# Mutations in a minibinder against a Sandaracinus amylolyticus CHRD domain-containing protein

Target, the CHRD domain-containing protein: MIGLAVVGCGDDDEDAAFTSMLSLTTVEEVPVCPAAGADAMGSGDVLIDADGTSIRVMNLFYSGLSGPATAGHIHFGDRGEAGPVILPFADVTSPIDETFTAADYPASPPEGAPADFTAFVDAVRRGETYVNIHTEACAPGEIRAQIE

Starting minibinder, 93 residues: NDYELVIPRFKVEFSDDDLEIIRKIADEIIEELKKDPTKQPTKSGTINGKKVTAMGFLIEFEGETRLRAFIIIKDEDGKPVDPINEARNITLN

The two are predicted to dock like this:
């Protein structure tokens, strides 16, 4: 017989609500955009509920872009790599506030990307995703932050 | 009045003089924001040859509002200082 009640541990192995503070910069982009605004920057927050049912990008402000934001996304990819678009923002007007659920996950995810929303949430928690903002002059992206 | 000051983590320690410059920039941004919370004021400064660029804005969490000052510091080559996996809040008295 195993001994008495489980000893309380110092580690929390249960899924908790996830928060990440985004610092979007030009040098995090891959490739770095030569036309990026000299003072281009962004700040935002990412929240995932404890059950992992939604990803919210909120309070996402930006300044100093080379021109109007044309798109913004959550991409699948490690720091230093360019990865595929997974979750596009519907409205890139600053401040950006976008909430995603399983219904928003692509039916045919890009090759190598997580197969479903649950697996994508796990990838976000592991720091394998990033947020970026695109402009006309910086079509691959102007400013970027890893979610971590 | 308190505000949330967000600075990406640095590899280089800040001196008390550097922190004072950062605080002055943040305080100026926050004062402009208090006069008109619908704006997103920006400011620039210099710390030991490094350019500092900052912006302020009103954020919301669950219907509560906060004032945030977000600061990027660039090295002498004009590159943002390495953001090592965490932003931090600094409260300046």
């Amino acid at each position: 017989m195993i001994g008495l009640a489980v000893v309380g541990c110092g580690d929390d192995d249960e899924d908790a609500a996830f928060t990440s503070m985004l610092s979007l910069t030009t040098v995090e982009e891959v490739p770095v955009c030569p036309a990026a605004g000299a003072d281009a920057m962004g700040s935002g927050d990412v929240l995932i509920d404890a059950d992992g049912t939604s990803i919210r990008v909120m309070n996402l402000f930006y300044s100093g872009l080379s021109g109007p934001a044309t798109a913004g996304h959550i991409h699948f990819g490690d720091r230093g790599e360019a990865g595929p678009v997974i979750l596009p923002f519907a409205d890139v007007t600053s401040p950006i506030d976008e909430t995603f659920t399983a219904a928003d996950y692509p039916a045919s995810p890009p090759e190598g990307a997580p197969a479903d929303f649950t697996a994508f949430v796990d990838a976000v928690r592991r720091g394998e995703t990033y947020v970026n903002i695109h402009t006309e002059a910086c079509a691959p992206g102007e400013i970027r932050a890893q979610i971590e | 009045n308190d505000y949330e000051l967000v600075i990406p983590r640095f590899k280089v320690e800040f001196s008390d003089d550097d922190l004072e410059i950062i605080r002055k920039i943040a305080d100026e941004i926050i004062e402009e924001l208090k006069k008109d919370p619908t704006k997103q004021p920006t400011k620039s400064g210099t710390i030991n040859g490094k350019k500092v660029t900052a912006m302020g804005f009103l954020i919301e969490f669950e219907g509560e509002t906060r004032l945030r000052a977000f600061i990027i510091i660039k090295d002498e080559d004009g590159k943002p200082v390495d953001p090592i996996n965490e932003a931090r809040n600094i409260t300046l008295n």

The site centers on target strands carrying Met21, Ser23, Met41 through Asp45, and Phe61 through Ser63, bordered by Val27 in a helix and Asp39 in a loop. The binder meets it mainly with its third and fourth strands. All structures and binding effects reported here come from computation, not measurement.

Each variant is compared with the parent, the best design up to that point. Mutations always refer to the binder.

## 1. Q40L + I59L

Binder Gln40, in a loop, rests on target Phe61 and hydrogen-bonds to the backbone of target Tyr62. Binder Ile59, in strand 3, touches target Asn59. Following these mutations, the binder is predicted to bind less tightly.

Both leucines keep the packing, but Leu40 cannot form the hydrogen bond. That loss is a plausible cause, although neither mutation is tested alone.

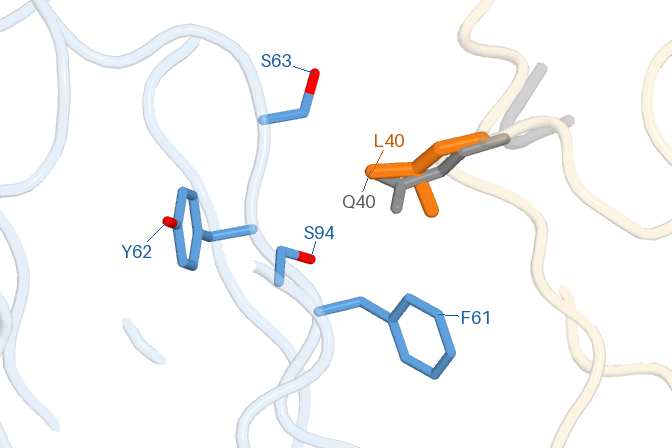
Q40L beside target Phe61, Tyr62, Ser63 and Ser94, with the old side chain gray, the new one orange and target residues blue. The close-ups each come from a single predicted structure, whose polar contacts are dashed; a bond that most other predictions lack is treated as absent in the text.

## 2. F57Y + R68M + N89Y

Binder Phe57 (strand 3) lies against target Ser43 and Phe61, Arg68 (strand 4) forms a salt bridge with target Asp45, and Asn89 (strand 5) grazes target Met21. With these mutations, predicted affinity drops sharply.

Tyr57 stays on target Phe61 and hydrogen-bonds to Ser43, but Met68 and Tyr89 find no lasting partner, and the binder shifts. Losing the charge pair with Asp45 may outweigh the new hydrogen bonds.

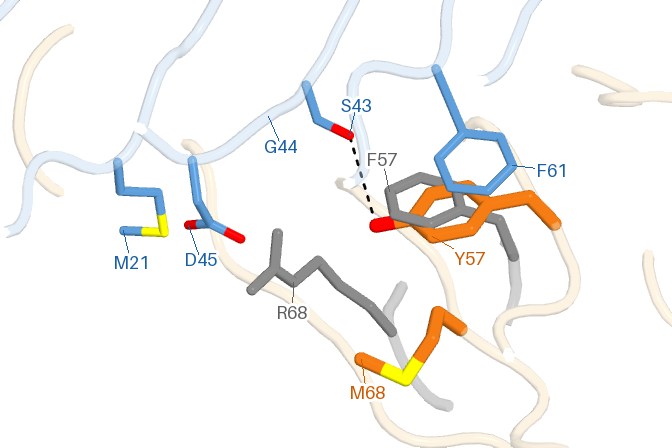
F57Y and R68M near target Ser43, Asp45 and Phe61.

## 3. L58P + I59E + F61Y

In strand 3, binder Leu58 brushes target Phe61, Ile59 touches target Asn59, and the binder's own Phe61 covers target Asp45, Leu47 and Met58. This combination is predicted to strongly disfavor binding.

No reliable bound arrangement emerges, so new contacts cannot be assigned. Proline lacks a backbone NH and may disrupt the strand, while the other mutations add polarity at packing positions.

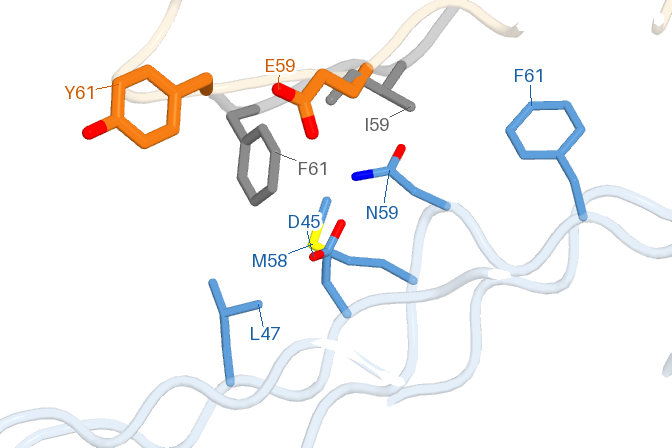
F61Y and I59E, overlaid on the parent's pose, near target Asp45, Leu47, Met58 and Asn59.

## 4. M55V

Binder Met55, in strand 3, reaches across target Met41, Gly42, Phe61 and Tyr62. The variant's modelled binding falls far short of the parent's.

Val55 reaches only Met41. Binder Gln40 also loses its hold on target Phe61 and Tyr62, and Lys51 its salt bridge with target Asp39. In this parent, the shorter side chain apparently leaves a gap that its neighbors do not make up for.

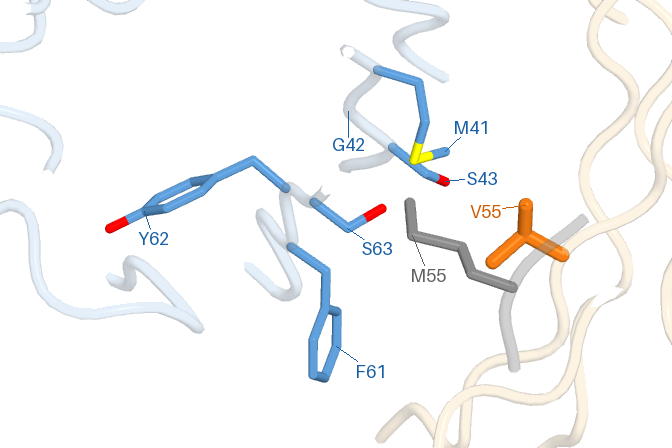
M55V facing target Met41, Gly42, Phe61 and Tyr62.

## 5. M55I + P80L + P83V

Binder Met55 spans the same central patch. In a binder loop, Pro80 sits on target Thr25 and Val27, and Pro83 skims target Glu28. The predicted effect is a much looser hold.

Ile55 retains only target Met41, Leu80 keeps the proline's partners, and Val83 lightly meets target Ser23 and Thr25. The binder moves, and its Gln40 loses the bond to target Tyr62. Reduced reach at 55 and a more flexible loop could both contribute.

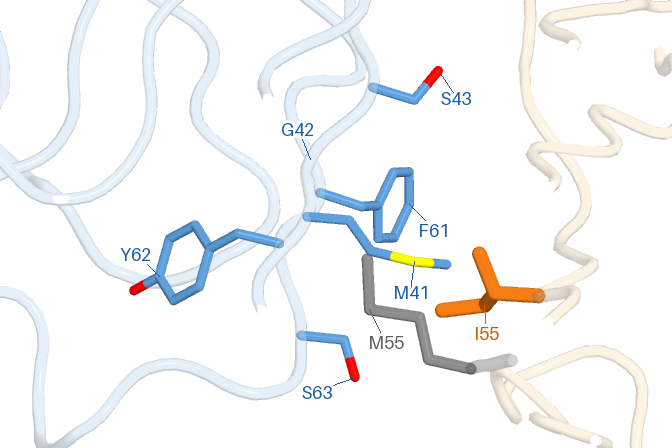
M55I facing target Met41, Gly42, Phe61 and Tyr62.

## 6. F57R + I71L + D82I

Binder Phe57 contacts target Ser43 and Phe61, whereas Ile71 (strand 4) and Asp82 (loop) have no persistent target partner. Following these mutations, the binder is expected to bind more tightly, and this variant becomes the parent.

Arg57 lies along target Phe61 and extends to Pro95, Ile82 settles on target Val27 and Glu28, and Leu71 makes no stable contact. Binder Arg68 also gains target Phe61, and Pro83 gains target Ser23. Broader packing and one less negative charge facing an acidic target may both help, but individual shares are unresolved.

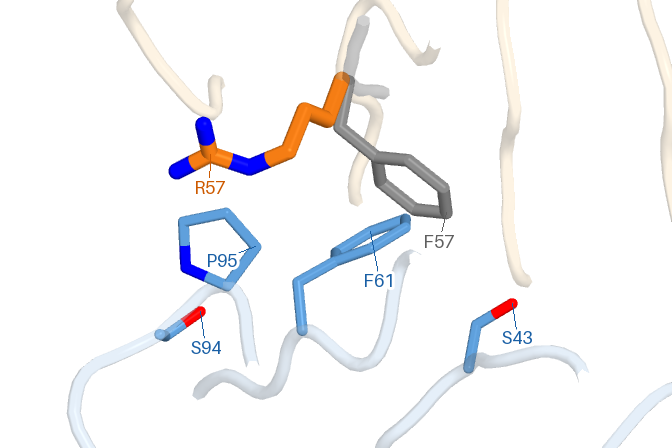
F57R near target Ser43, Phe61, Ser94 and Pro95.

## 7. T53K + M55V

In strand 3, binder Thr53 touches target Asp39, and Met55 now covers target Met41, Gly42, Phe61, Tyr62 and Ser63. With this pair, predicted affinity increases, and both mutations are carried forward.

Lys53 forms a salt bridge with Asp39, while Val55 contacts Phe61 and Ser63. Binder Phe70 picks up target Phe61 and Tyr62, and Arg68 picks up target Met21. M55V was costly in variant 4, so its effect seems to depend on context: the new salt bridge, the mutations inherited from variant 6, or repacking by Phe70 may accommodate it.

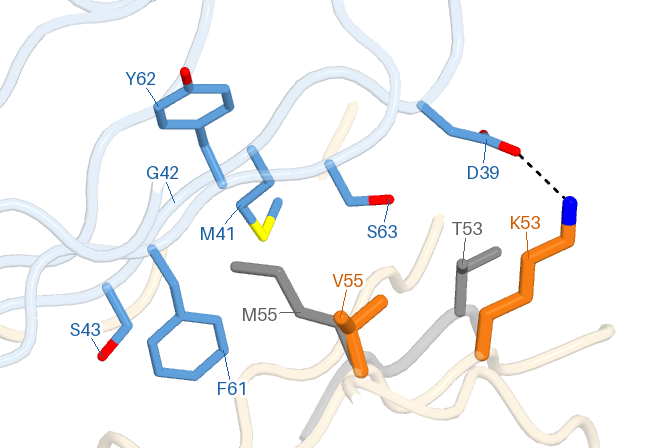
T53K and M55V near target Asp39, Met41, Phe61 and Ser63.

## 8. K74Y + N85K

Both positions lie in loops. Binder Lys74 hydrogen-bonds to the backbone of target Ala38 and pairs with Asp39. Binder Asn85 hydrogen-bonds to the backbone of target Gln146 and touches Glu148. In the model, these mutations heavily disfavor binding.

Tyr74 and Lys85 make only glancing contacts, the binder shifts, and its Arg68 leaves target Met21 and Phe61. Tyrosine cannot replace the charge pair with Asp39, which may explain part of the loss.

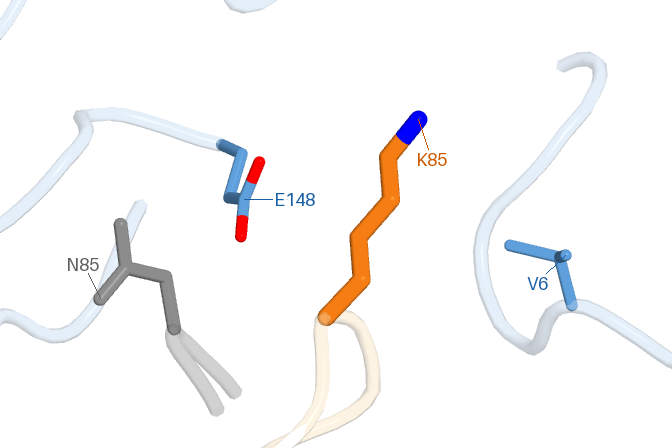
N85K near target Val6 and Glu148, with the parent overlaid on the variant's pose.

## 9. R68L + F70W

In strand 4, binder Arg68 pairs with target Asp45 and leans on Met21 and Phe61. Binder Phe70 covers target Met41, Gly42, Ser43, Phe61 and Tyr62. The variant is predicted to underperform the parent by a wide margin.

The modelling finds no trustworthy placement for it. Leucine removes the charge that complements Asp45, and tryptophan may be too bulky for the central patch.

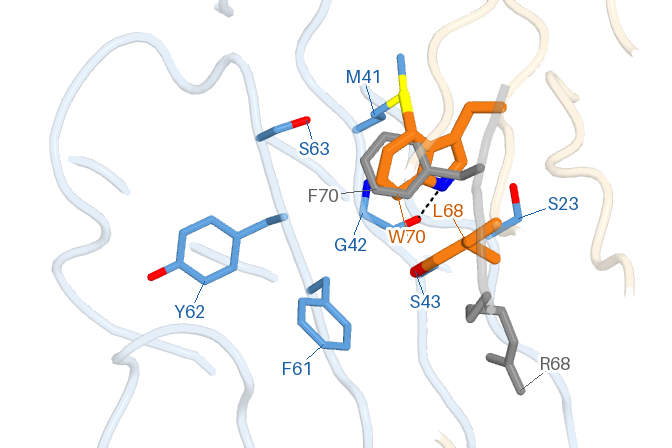
R68L and F70W near target Met41, Gly42, Ser43, Phe61 and Tyr62.

## 10. N85R

Binder Asn85 sits at the edge of the site, against target Glu148 and the backbone of Gln146. The computed effect is a far looser grip.

Arg85 still touches Glu148, but loses the hydrogen bond and presses against target Arg79. Repulsion between the arginines is a likely cause, and may also apply to the lysine in variant 8.

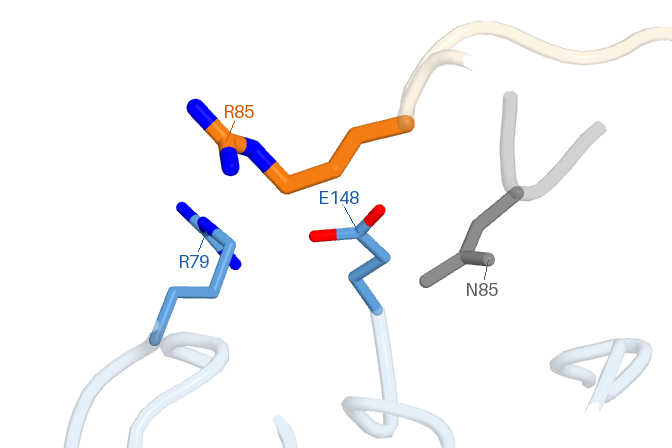
N85R near target Arg79 and Glu148, with the parent overlaid on the variant's pose.

## 11. P83V

Binder Pro83 rests on target Ser23. Following P83V, the binder is predicted to bind less tightly.

Val83 has no lasting contact. Neighboring Ile82 and Ile84 gain packing, but binder Pro8 leaves target Met21, Phe70 leaves target Tyr62, and Lys74 loses its bond to target Ala38. Proline's rigidity may hold the loop in a shape that suits the wider interface.

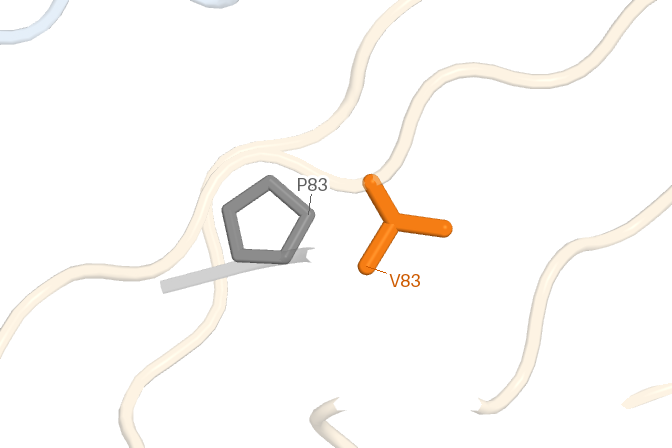
P83V, with the parent overlaid on the variant's pose and no target residue near enough to draw.

## 12. R57V + P83V

Binder Arg57 spans target Phe61 and Pro95, while Pro83 contacts target Ser23. With both replaced, affinity is expected to decrease steeply.

Val57 keeps Phe61 but not Pro95, Val83 again lacks a partner, and the binder is displaced. The deficit exceeds that of P83V alone in the same parent, suggesting that the length or charge of Arg57 matters.

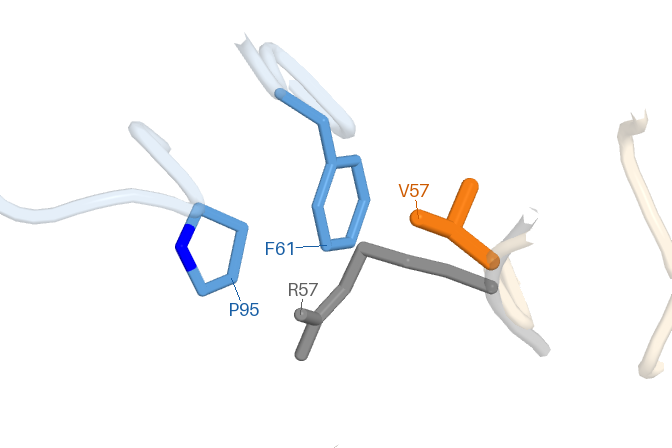
R57V beside target Phe61 and Pro95.

## 13. V55A

Binder Val55 nestles against target Phe61 and Ser63. V55A is predicted to strongly disfavor binding.

Ala55 only grazes these residues and Met41, and binder Arg68 loses target Met21. A methyl group is probably too small to fill this space, even in a parent that accepts valine.

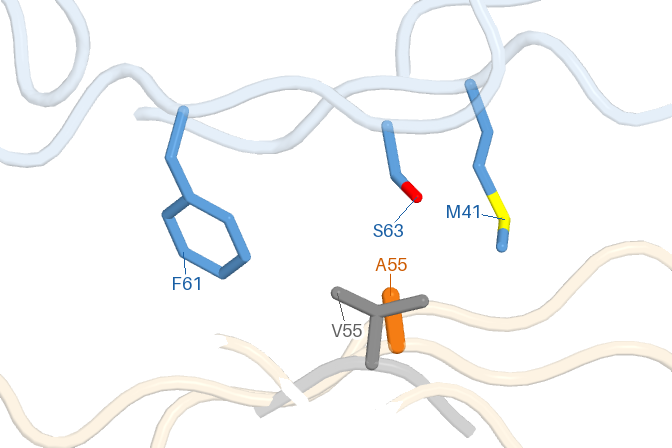
V55A near target Met41, Phe61 and Ser63.

## 14. I7E + R68K + F70I

Binder Ile7 (strand 1) brushes target Met21, Arg68 links target Asp45, Met21 and Phe61, and Phe70 covers the central patch. The variant's computed binding is far below the parent's.

Glu7 makes no stable contact. Lys68 preserves the salt bridge but loses Met21, while Ile70 keeps target Met41, Gly42 and Ser43 but misses Phe61 and Tyr62. The salt bridge thus seems insufficient by itself, and reduced packing may contribute to the loss.

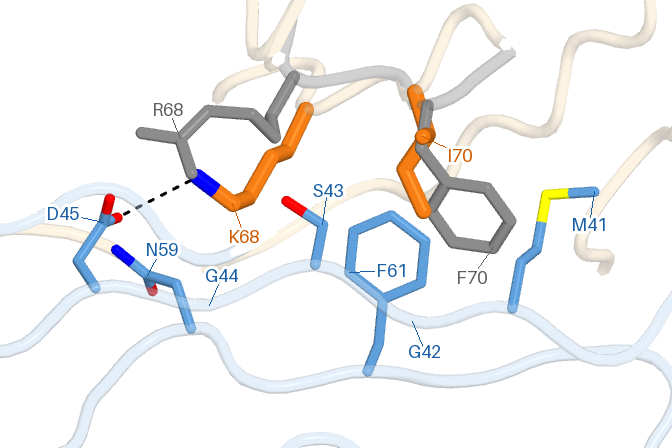
R68K and F70I near target Met41, Ser43, Asp45 and Phe61.

## 15. E28K

Binder Glu28, in helix 1, has no persistent contact with the target. The predicted effect of E28K is a tighter hold, and this variant becomes the parent.

Lys28 has no such contact either, so contacts do not explain the gain. Long-range attraction to the acidic target is one possibility.

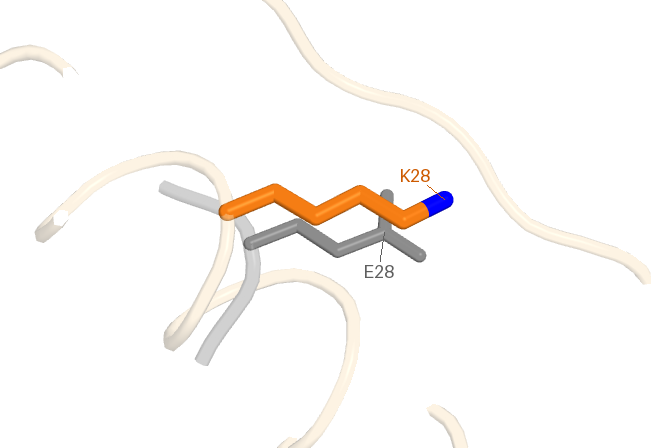
E28K, with no target residue near enough to draw.

## 16. E60D + F70W + K74V

Binder Glu60 (strand 3) skims target Met58 and Asn59, Phe70 occupies the central patch, and Lys74 engages target Ala38 and Asp39. Following these mutations, the binder is expected to bind much less tightly.

Asp60 makes a backbone hydrogen bond to Asn59, Trp70 misses target Tyr62, and Val74 has no partner. The binder shifts, and its Gln40 leaves target Phe61 and Ser94. The lost lysine and the larger ring are both plausible causes, echoing variants 8 and 9.

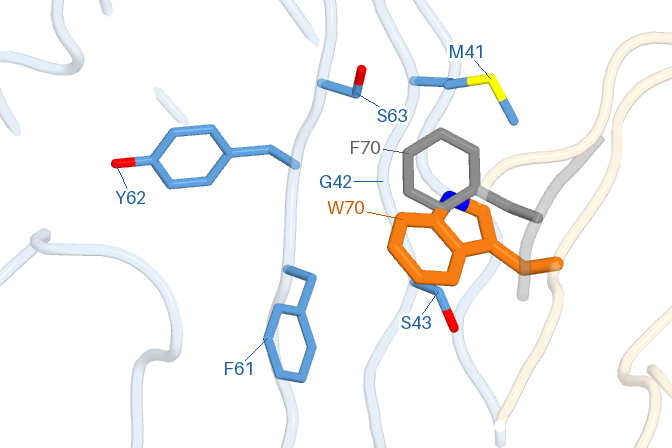
F70W over target Met41, Gly42, Ser43, Phe61 and Tyr62.

## 17. N85T

Binder Asn85 hydrogen-bonds to the backbone of target Gln146. With N85T, predicted affinity stays about level, and the parent is retained.

Thr85 gives up that bond and touches target Glu148. The bond therefore appears dispensable, pointing to charge or bulk as the problem with Arg85.

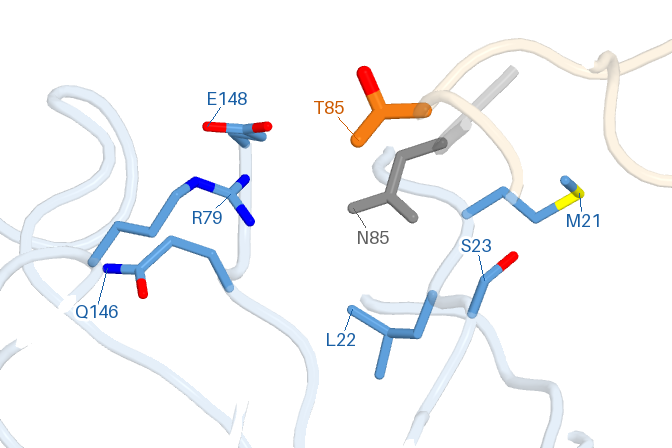
N85T near target Arg79, Gln146 and Glu148.

## 18. P8G + F70Y + I82E

Binder Pro8 (strand 1) contacts target Met21, Phe70 covers the central patch, and Ile82 lies on target Thr25 and Val27. Together, the mutations are predicted to strongly disfavor binding.

Gly8 merely grazes target Ser23, Tyr70 loses target Phe61 and Tyr62, Glu82 finds no partner, and the binder shifts. Nonpolar packing shrinks at each position, so the loss may be shared.

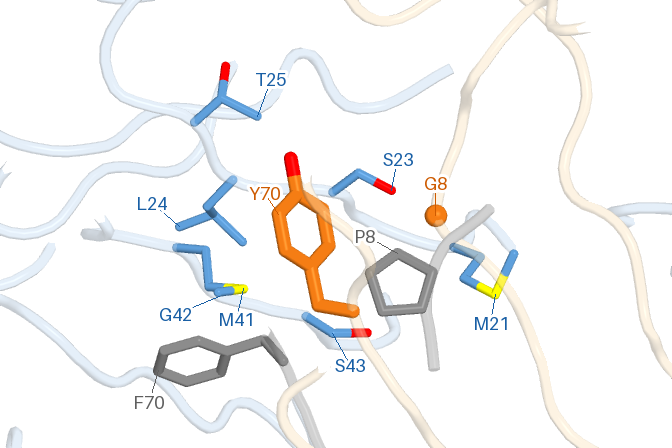
P8G and F70Y near target Met21, Ser23, Met41, Gly42 and Ser43.

## Final design and target preferences

The best design is variant 15, carrying E28K + T53K + M55V + F57R + I71L + D82I. It has a confidently modelled interface and is predicted to bind far better than the starting binder.

Final sequence: NDYELVIPRFKVEFSDDDLEIIRKIADKIIEELKKDPTKQPTKSGTINGKKVKAVGRLIEFEGETRLRAFLIIKDEDGKPVIPINEARNITLN

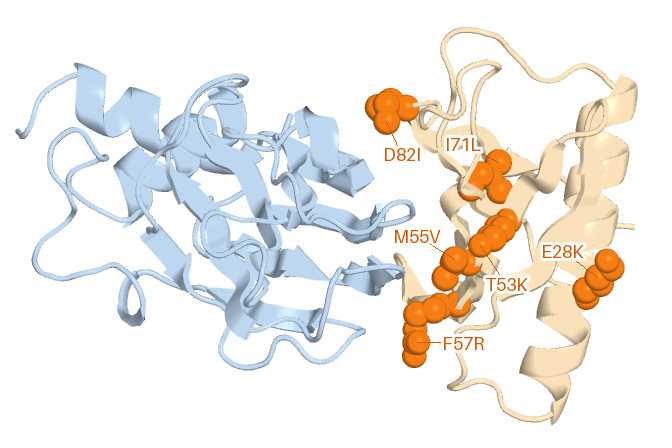
The final complex, with the target pale blue, the binder pale orange and side chains that differ from the start as orange spheres.

The predictions favor close packing over target Met41, Gly42, Phe61 and Tyr62, led by phenylalanine at binder position 70. Valine serves at 55 alongside Lys53 and Arg57, although methionine does better in the starting design. Around this center, they favor lysines at binder 53 and 74 for target Asp39, arginine at 68 for target Asp45, arginine at 57 reaching target Pro95, and glutamine at 40 for the target Tyr62 backbone. Binder Pro8, Ile82 and Pro83 supply nonpolar contacts along target Met21 through Val27, and lysine is preferred to glutamate at binder 28, away from the interface.

The clearest changes to avoid are alanine at binder 55, valine at 57 or 83, and arginine at 85, where small neutral Asn or Thr fits beside target Arg79. Every variant replacing binder Arg68, Phe70 or Lys74 is also predicted to bind far less well, although each of those mutations is tested only in combination.